The target is a general stress protein from the Parcubacteria group.

Target sequence: MSLFKKTTHLSEILEKSENNTVTIFKYSDDCNTSSKLADDIENKIRERKINPVIYMVTVQTEPVLSKKIEEWFQIKHETPQIIQIQNGKVIYTAHHKEIYVEKFLI

Starting nanobody, numbered sequentially along the chain: QVQLQESGGGLVQPGGSLRLSCAASGFTSSIIAYRWYRQAPGEEREFVAFIFTSGGTTNYADSVKGRFTISRDNGKNTLYLQMNSLKPEDTAVYFCVALIKYDDDSWGQGTQVTVSS

All structures and outcomes here are model predictions, and none has been measured in an experiment.

The first mutant of the binder is A33V/G55S/K101R/Y102G. A33 in CDR1 has no steady contact, and the backbone of G55 in CDR2 hydrogen-bonds to the target's E18. In CDR3, K101 forms a salt bridge with the target's E15, while Y102 rests on H9 and bonds to S11 through its backbone. The mutant ranks higher and becomes the parent sequence. V33 reaches the target's W72, S55 bonds to E18, R101 keeps the salt bridge, and G102 keeps the backbone bond while giving up H9. Added nonpolar contact at W72 may help, though no swap can be credited individually.

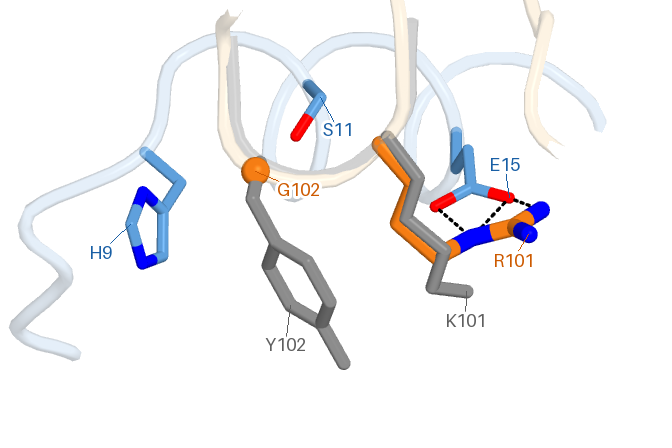
Y102G and K101R near the target's H9, S11 and E15, with old side chains in gray, new ones in orange and target residues in blue. Only one of the repeated predictions is pictured each time, with dashes for its possible hydrogen bonds; some don't hold up in repeat predictions, and the text doesn't count them.

V33F/S54Y/T57H/R101K changes binder residues that touch the target's W72, E18, N87 and E15, respectively. It ranks far lower, and no reliable pose emerges. Three rings replacing small side chains may crowd the interface, but there are no contacts to confirm this.

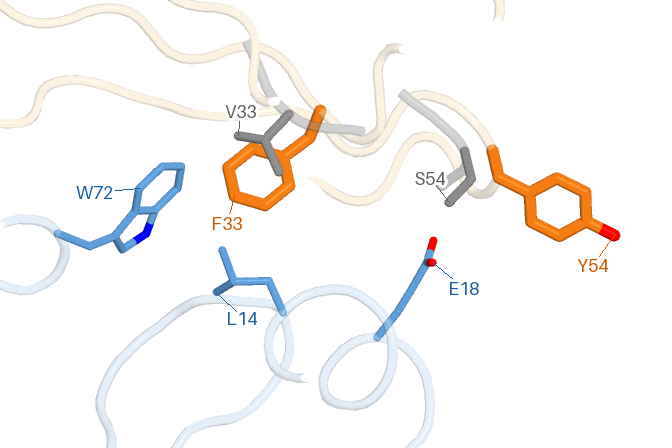
V33F and S54Y with the target's L14, E18 and W72.

Next comes F52H/S55V/D103N. In CDR2, F52 lies against the target's L14, E18, N87 and G88, and S55 bonds to E18. In CDR3, D103 nestles against H9 and L10, hydrogen-bonds to S11 and the backbone of L10 and S11, and pairs with K68. The mutant is predicted to bind much more weakly and cannot be placed with confidence. Losing a hydrophobic ring, a hydroxyl and a charge together may be too much.

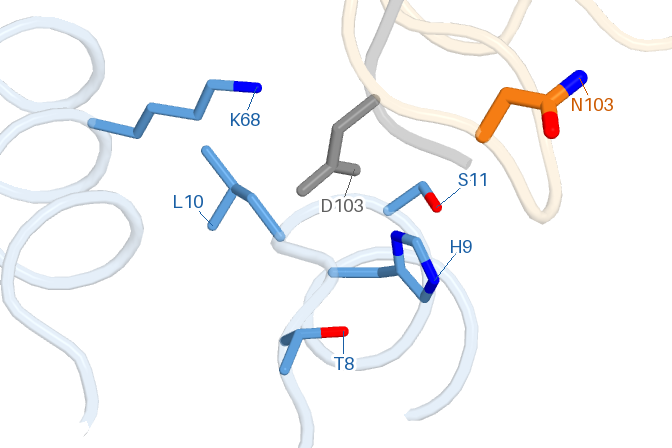
D103N among the target's T8, H9, L10, S11 and K68.

R35F/S54Y/S55Y/D103E alters CDR1's R35, which lies on the target's W72, both serines bonded to E18, and the aspartate beside S11. The modelled interaction gets much weaker. F35 touches the target's L14 and W72, but neither tyrosine bonds to E18, and E103 only grazes H9 and S11. Glutamate keeps the charge, so this site may also need aspartate's shorter reach, although the other swaps cloud the comparison.

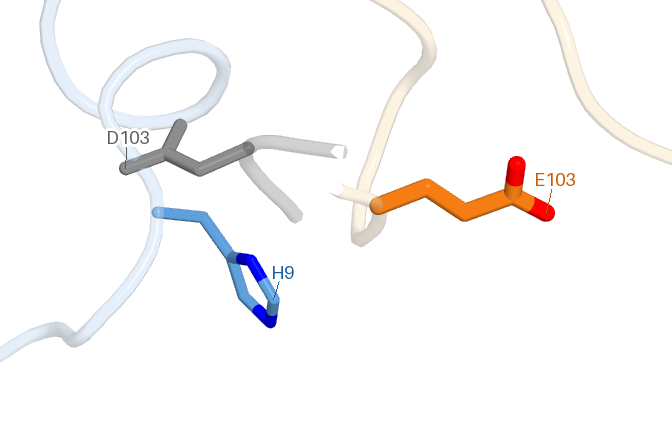
D103E near the target's H9, with the old binder laid onto the new pose.

R35F alone replaces the arginine lying on the target's W72. This mutant underperforms in silico. F35 still touches W72 and the binder's Y37, V97 and D105 join it, but V33 loses that contact and D103 loses a bond to S11. Arginine's flexible, cationic side chain may suit the indole ring better than a rigid phenyl group does.

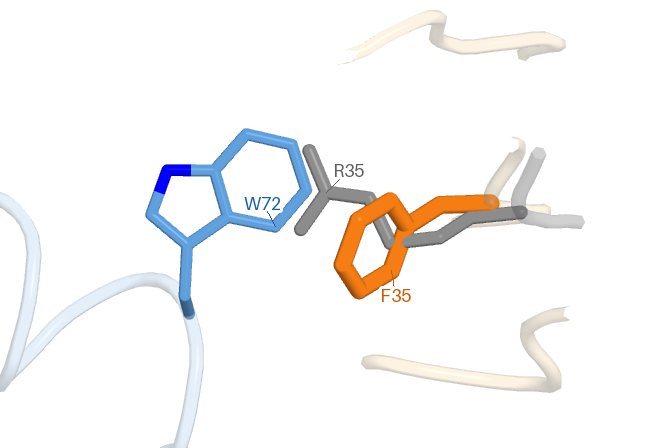
R35F beside the target's W72.

R35S/N59Y/D103N changes the same arginine, a CDR2 asparagine that brushes the target's K89, and the aspartate bonded to S11 and K68. It is predicted to diminish binding. S35 still touches W72 and Y59 settles against K89, but N103 retains only faint contact with H9 and S11. An amide has no charge and accepts hydrogen bonds less well than a carboxylate, which may contribute.

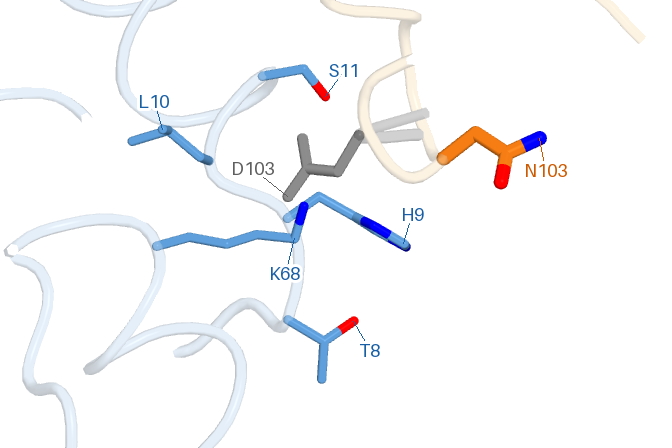
D103N with the target's T8, H9, L10, S11 and K68.

In R35G/R101Y/D103Y, the binder exchanges the charged residues that meet the target's W72, E15 and the S11 region. The result ranks far lower. G35 has no steady contact, Y101 lies on the target's E12 and E15 without a salt bridge, and Y103 scarcely reaches H9. The backbone bond from G102 to S11 also goes, suggesting that the rings cannot replace CDR3's polar attachments.

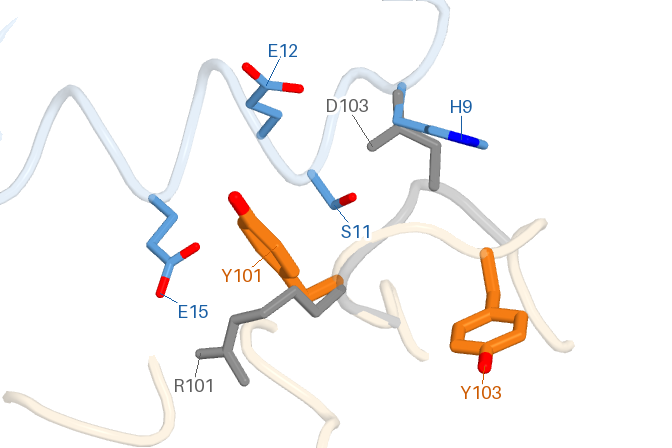
D103Y and R101Y near the target's H9, S11, E12 and E15, with the old binder laid onto the new pose.

R101F changes only the binder's salt-bridge partner for the target's E15. The modelled interaction gets weaker. F101 still lies against E15, and the binder's D105 picks up a salt bridge to the target's K68. The likely lesson is that E15 needs a countercharge, which mere contact does not supply.

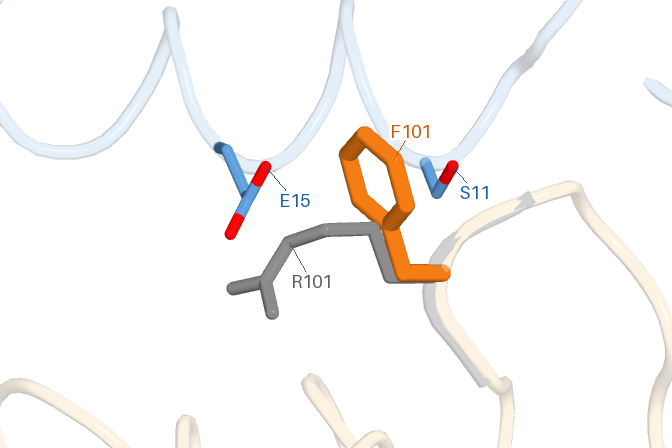
R101F beside the target's S11 and E15.

F52A removes the binder's ring from the target's L14, E18, N87 and G88. Predicted binding falls sharply. A52 hardly reaches E18, and the neighbouring S54 and S55 both lose their bonds to it. The ring therefore seems both to fill the space between helix and loop and to position CDR2 for hydrogen bonding.

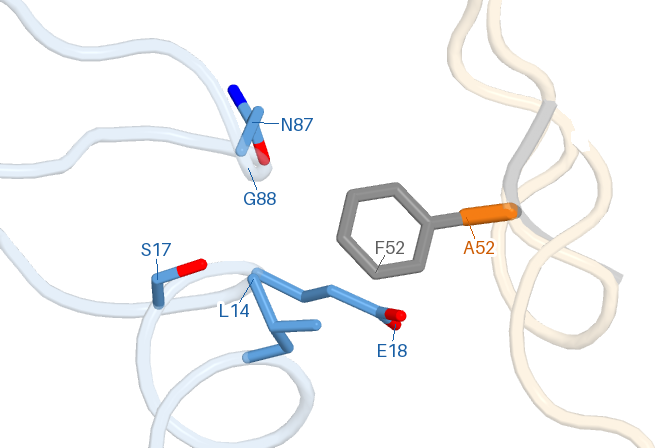
F52A with the target's L14, S17, E18, N87 and G88.

F50Y/F52W/R101S/G102Y enlarges that ring and F50, which touches the target's G88. It also changes the arginine paired with E15 and the glycine bonded to S11. The mutant underperforms badly in silico and yields no trustworthy pose. Crowding in CDR2 and the missing charge are both plausible causes. Y102 is a less obvious suspect, since the starting design accommodates it.

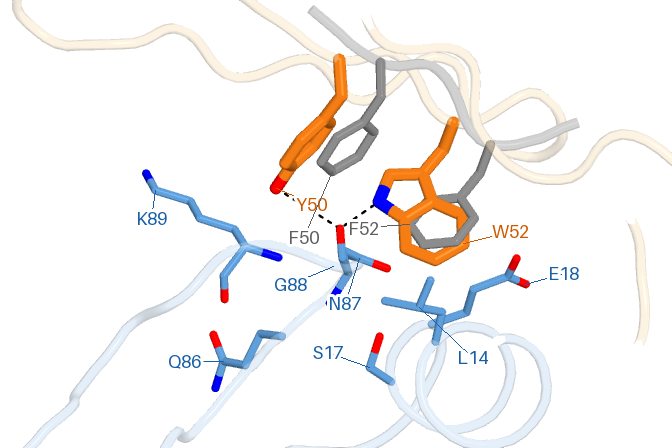
F52W and F50Y near the target's L14, S17, E18, Q86, N87, G88 and K89.

F52Y adds a hydroxyl to the ring lying against the target's L14, E18, N87 and G88. The ranking is essentially unchanged, and the parent sequence keeps F52. Y52 preserves the packing and adds hydrogen bonds to the target's S17 and the backbone of L14 and G88. These may only repay the cost of taking the hydroxyl out of water.

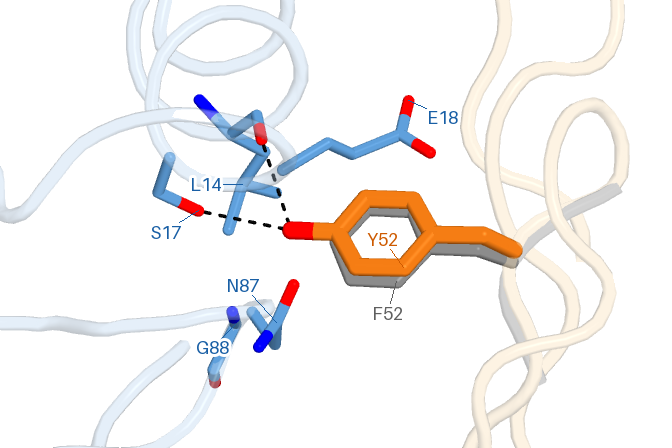
F52Y with the target's L14, S17, E18, N87 and G88.

I100A trims a CDR3 residue that only skims the target's S11. The swap is predicted to boost binding and enters the parent sequence. A100 remains marginal, but R101 now also packs against the target's E15, and D105 pairs with K68. The smaller side chain may let the loop settle better, though its own contacts do not explain the gain.

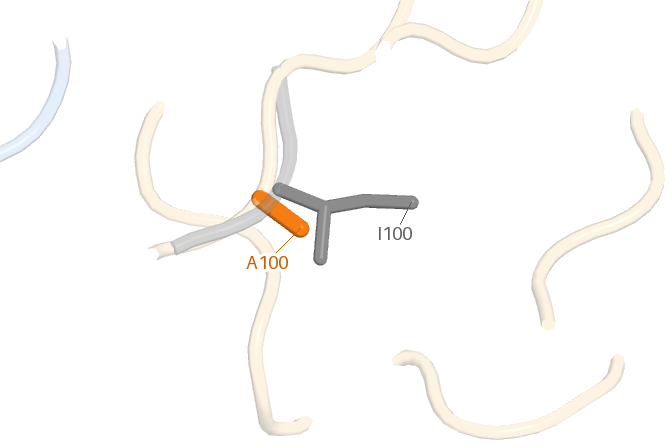
I100A, with no target residue close enough to be drawn.

I32V/T53R/D105E changes CDR1's I32, which touches the target's S11 and E15, CDR2's T53, which has no steady contact, and CDR3's D105, now paired with K68. The mutant is predicted to bind more tightly, and all three swaps are carried forward. V32 keeps only E15, and neither R53 nor E105 makes lasting contact. Elsewhere, the backbones of the binder's S55, T58 and D103 gain bonds to the target's E18, K89 and S11, while R35 and the framework's R45 lose bonds to W72 and Q74. A subtle reseating may be responsible, but which swap drives it is unclear.

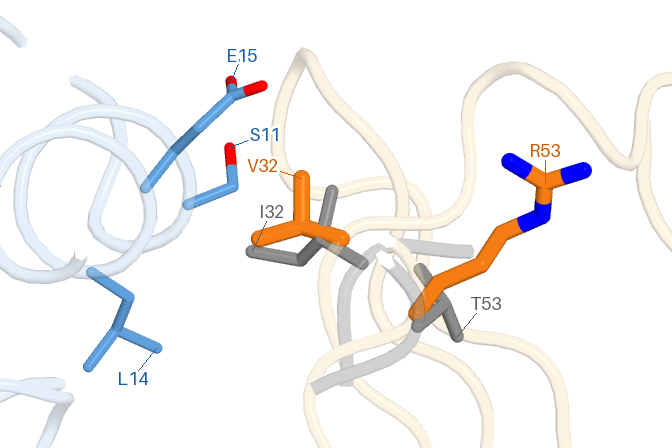
I32V and T53R with the target's S11, L14 and E15.

F52L puts an aliphatic side chain where the ring meets the target's L14, E18, N87 and G88. It ranks lower than the updated parent sequence. L52 holds E18 and N87 but loses L14 and G88. Hydrophobicity alone seems insufficient, probably because leucine cannot span the site as a flat ring does.

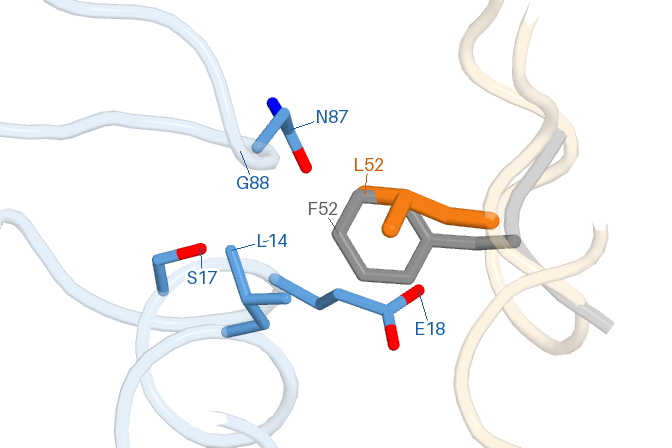
F52L with the target's L14, S17, E18, N87 and G88.

R101L/G102L/D103K rewrites the CDR3 stretch that bonds to the target's E15, S11 and K68. The modelled interaction becomes far weaker. L101 rests on S11, L102 just brushes H9, and K103 has no stable partner. Both salt bridges disappear, and lysine is probably ill suited to a site lined with backbone NH groups and another lysine.

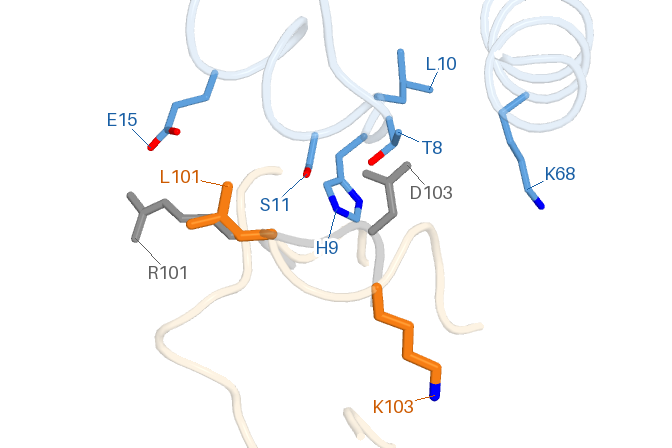
D103K and R101L near the target's T8, H9, L10, S11, E15 and K68.

F52K introduces a charge in place of the ring packed against the target's L14, E18, N87 and G88. This mutant ranks far lower, with no dependable pose. Although the acidic E18 is nearby, a slender, charged chain presumably cannot substitute for the ring's broad nonpolar face.

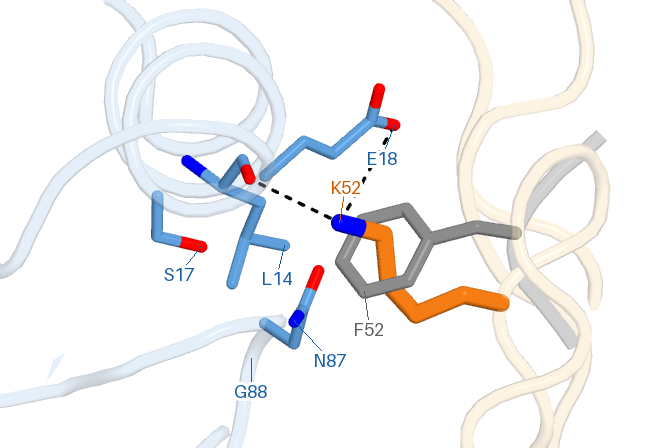
F52K with the target's L14, S17, E18, N87 and G88.

D103L changes only the aspartate bonded to the target's L10, S11 and K68. It is predicted to diminish binding. L103 makes no steady contact, and the backbones of G102 and S55 lose their bonds to S11 and E18. The binder's D104 takes over the salt bridge to K68, yet the mutant still trails. This suggests that D103 matters for its hydrogen bonds at the start of the target's helix, beyond simple charge pairing.

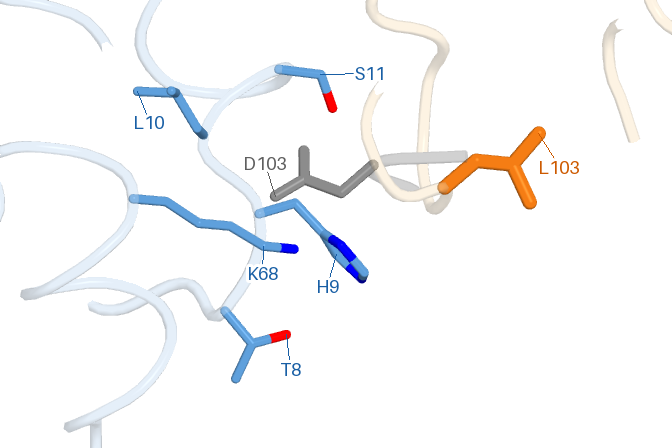
D103L among the target's T8, H9, L10, S11 and K68.

F52L/S54R/G102Y changes the CDR2 ring between the target's L14 and G88, a serine now only grazing E18, and the glycine bonded to S11. The combination underperforms in silico. L52 again touches only E18 and N87, and R54 brushes the target's E15, E18 and N19 without forming a salt bridge. Y102 regains H9 and keeps the backbone bond. F52L alone also ranks lower, so it may account for the loss.

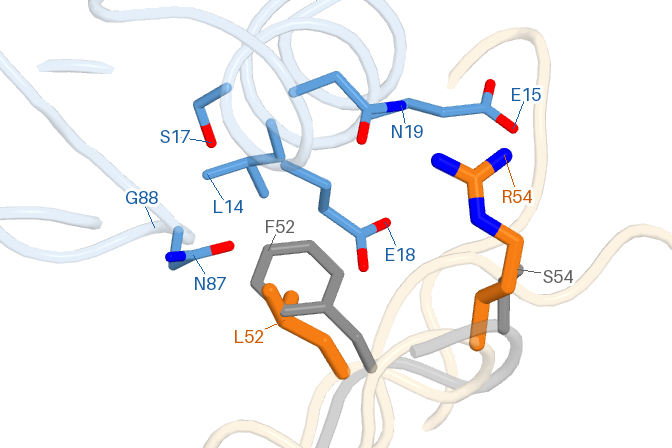
F52L and S54R near the target's L14, E15, S17, E18, N19, N87 and G88.

V32L/S54P/S55P/G102P alters the valine on the target's E15, the two serines beside E18, and the glycine at S11. The mutant is predicted to bind far more weakly, and its pose is unresolved. Proline restricts the backbone and lacks an NH donor, so it probably disrupts the loop shapes and backbone bonds at positions 55 and 102.

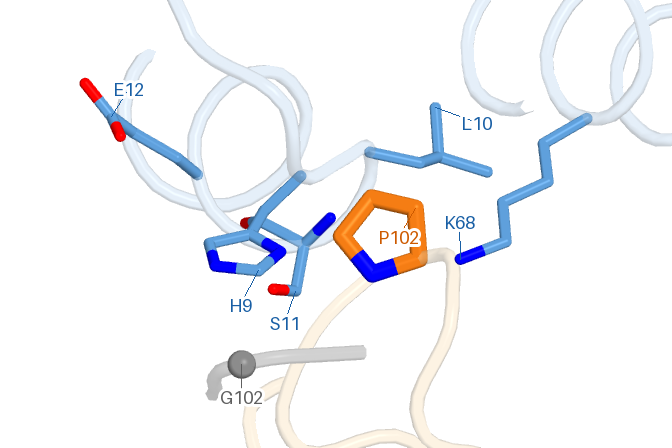
G102P near the target's H9, L10, S11, E12 and K68, with the mutant laid onto the earlier design's pose.

The best design overall carries I32V/A33V/T53R/G55S/I100A/K101R/Y102G/D105E. It ranks far higher than the starting nanobody and has a confidently predicted interface.

Final sequence: QVQLQESGGGLVQPGGSLRLSCAASGFTSSIVVYRWYRQAPGEEREFVAFIFRSSGTTNYADSVKGRFTISRDNGKNTLYLQMNSLKPEDTAVYFCVALARGDDESWGQGTQVTVSS

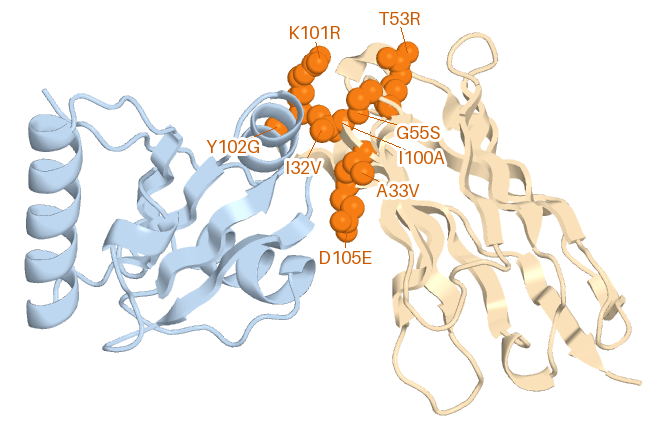
The whole final complex, with the target in pale blue, the binder in pale orange and side chains that differ from the start as orange spheres.

The predictions favor a six-membered aromatic ring at binder position 52, spanning the target's L14, E18, N87 and G88. Phenylalanine and tyrosine serve about equally well. In CDR3, they favor aspartate at 103 to engage the target's L10, S11 and K68, a positive residue at 101 opposite E15, and alanine over isoleucine at 100, with backbone groups free to bond to S11. At the target's W72, arginine at binder position 35 is preferred to phenylalanine. Valine at 33 beside W72 and serine at 55 facing E18 belong to the best design, though neither is tested alone.

The swaps to avoid are those that remove the ring at 52, the charge at 101 or the aspartate at 103. Mutants that add several bulky side chains or prolines to the contact loops also rank much lower, although their individual swaps are mostly untested. Extra contacts are no guarantee of a predicted gain, and the improvements here come with small changes around a preserved F52 and D103.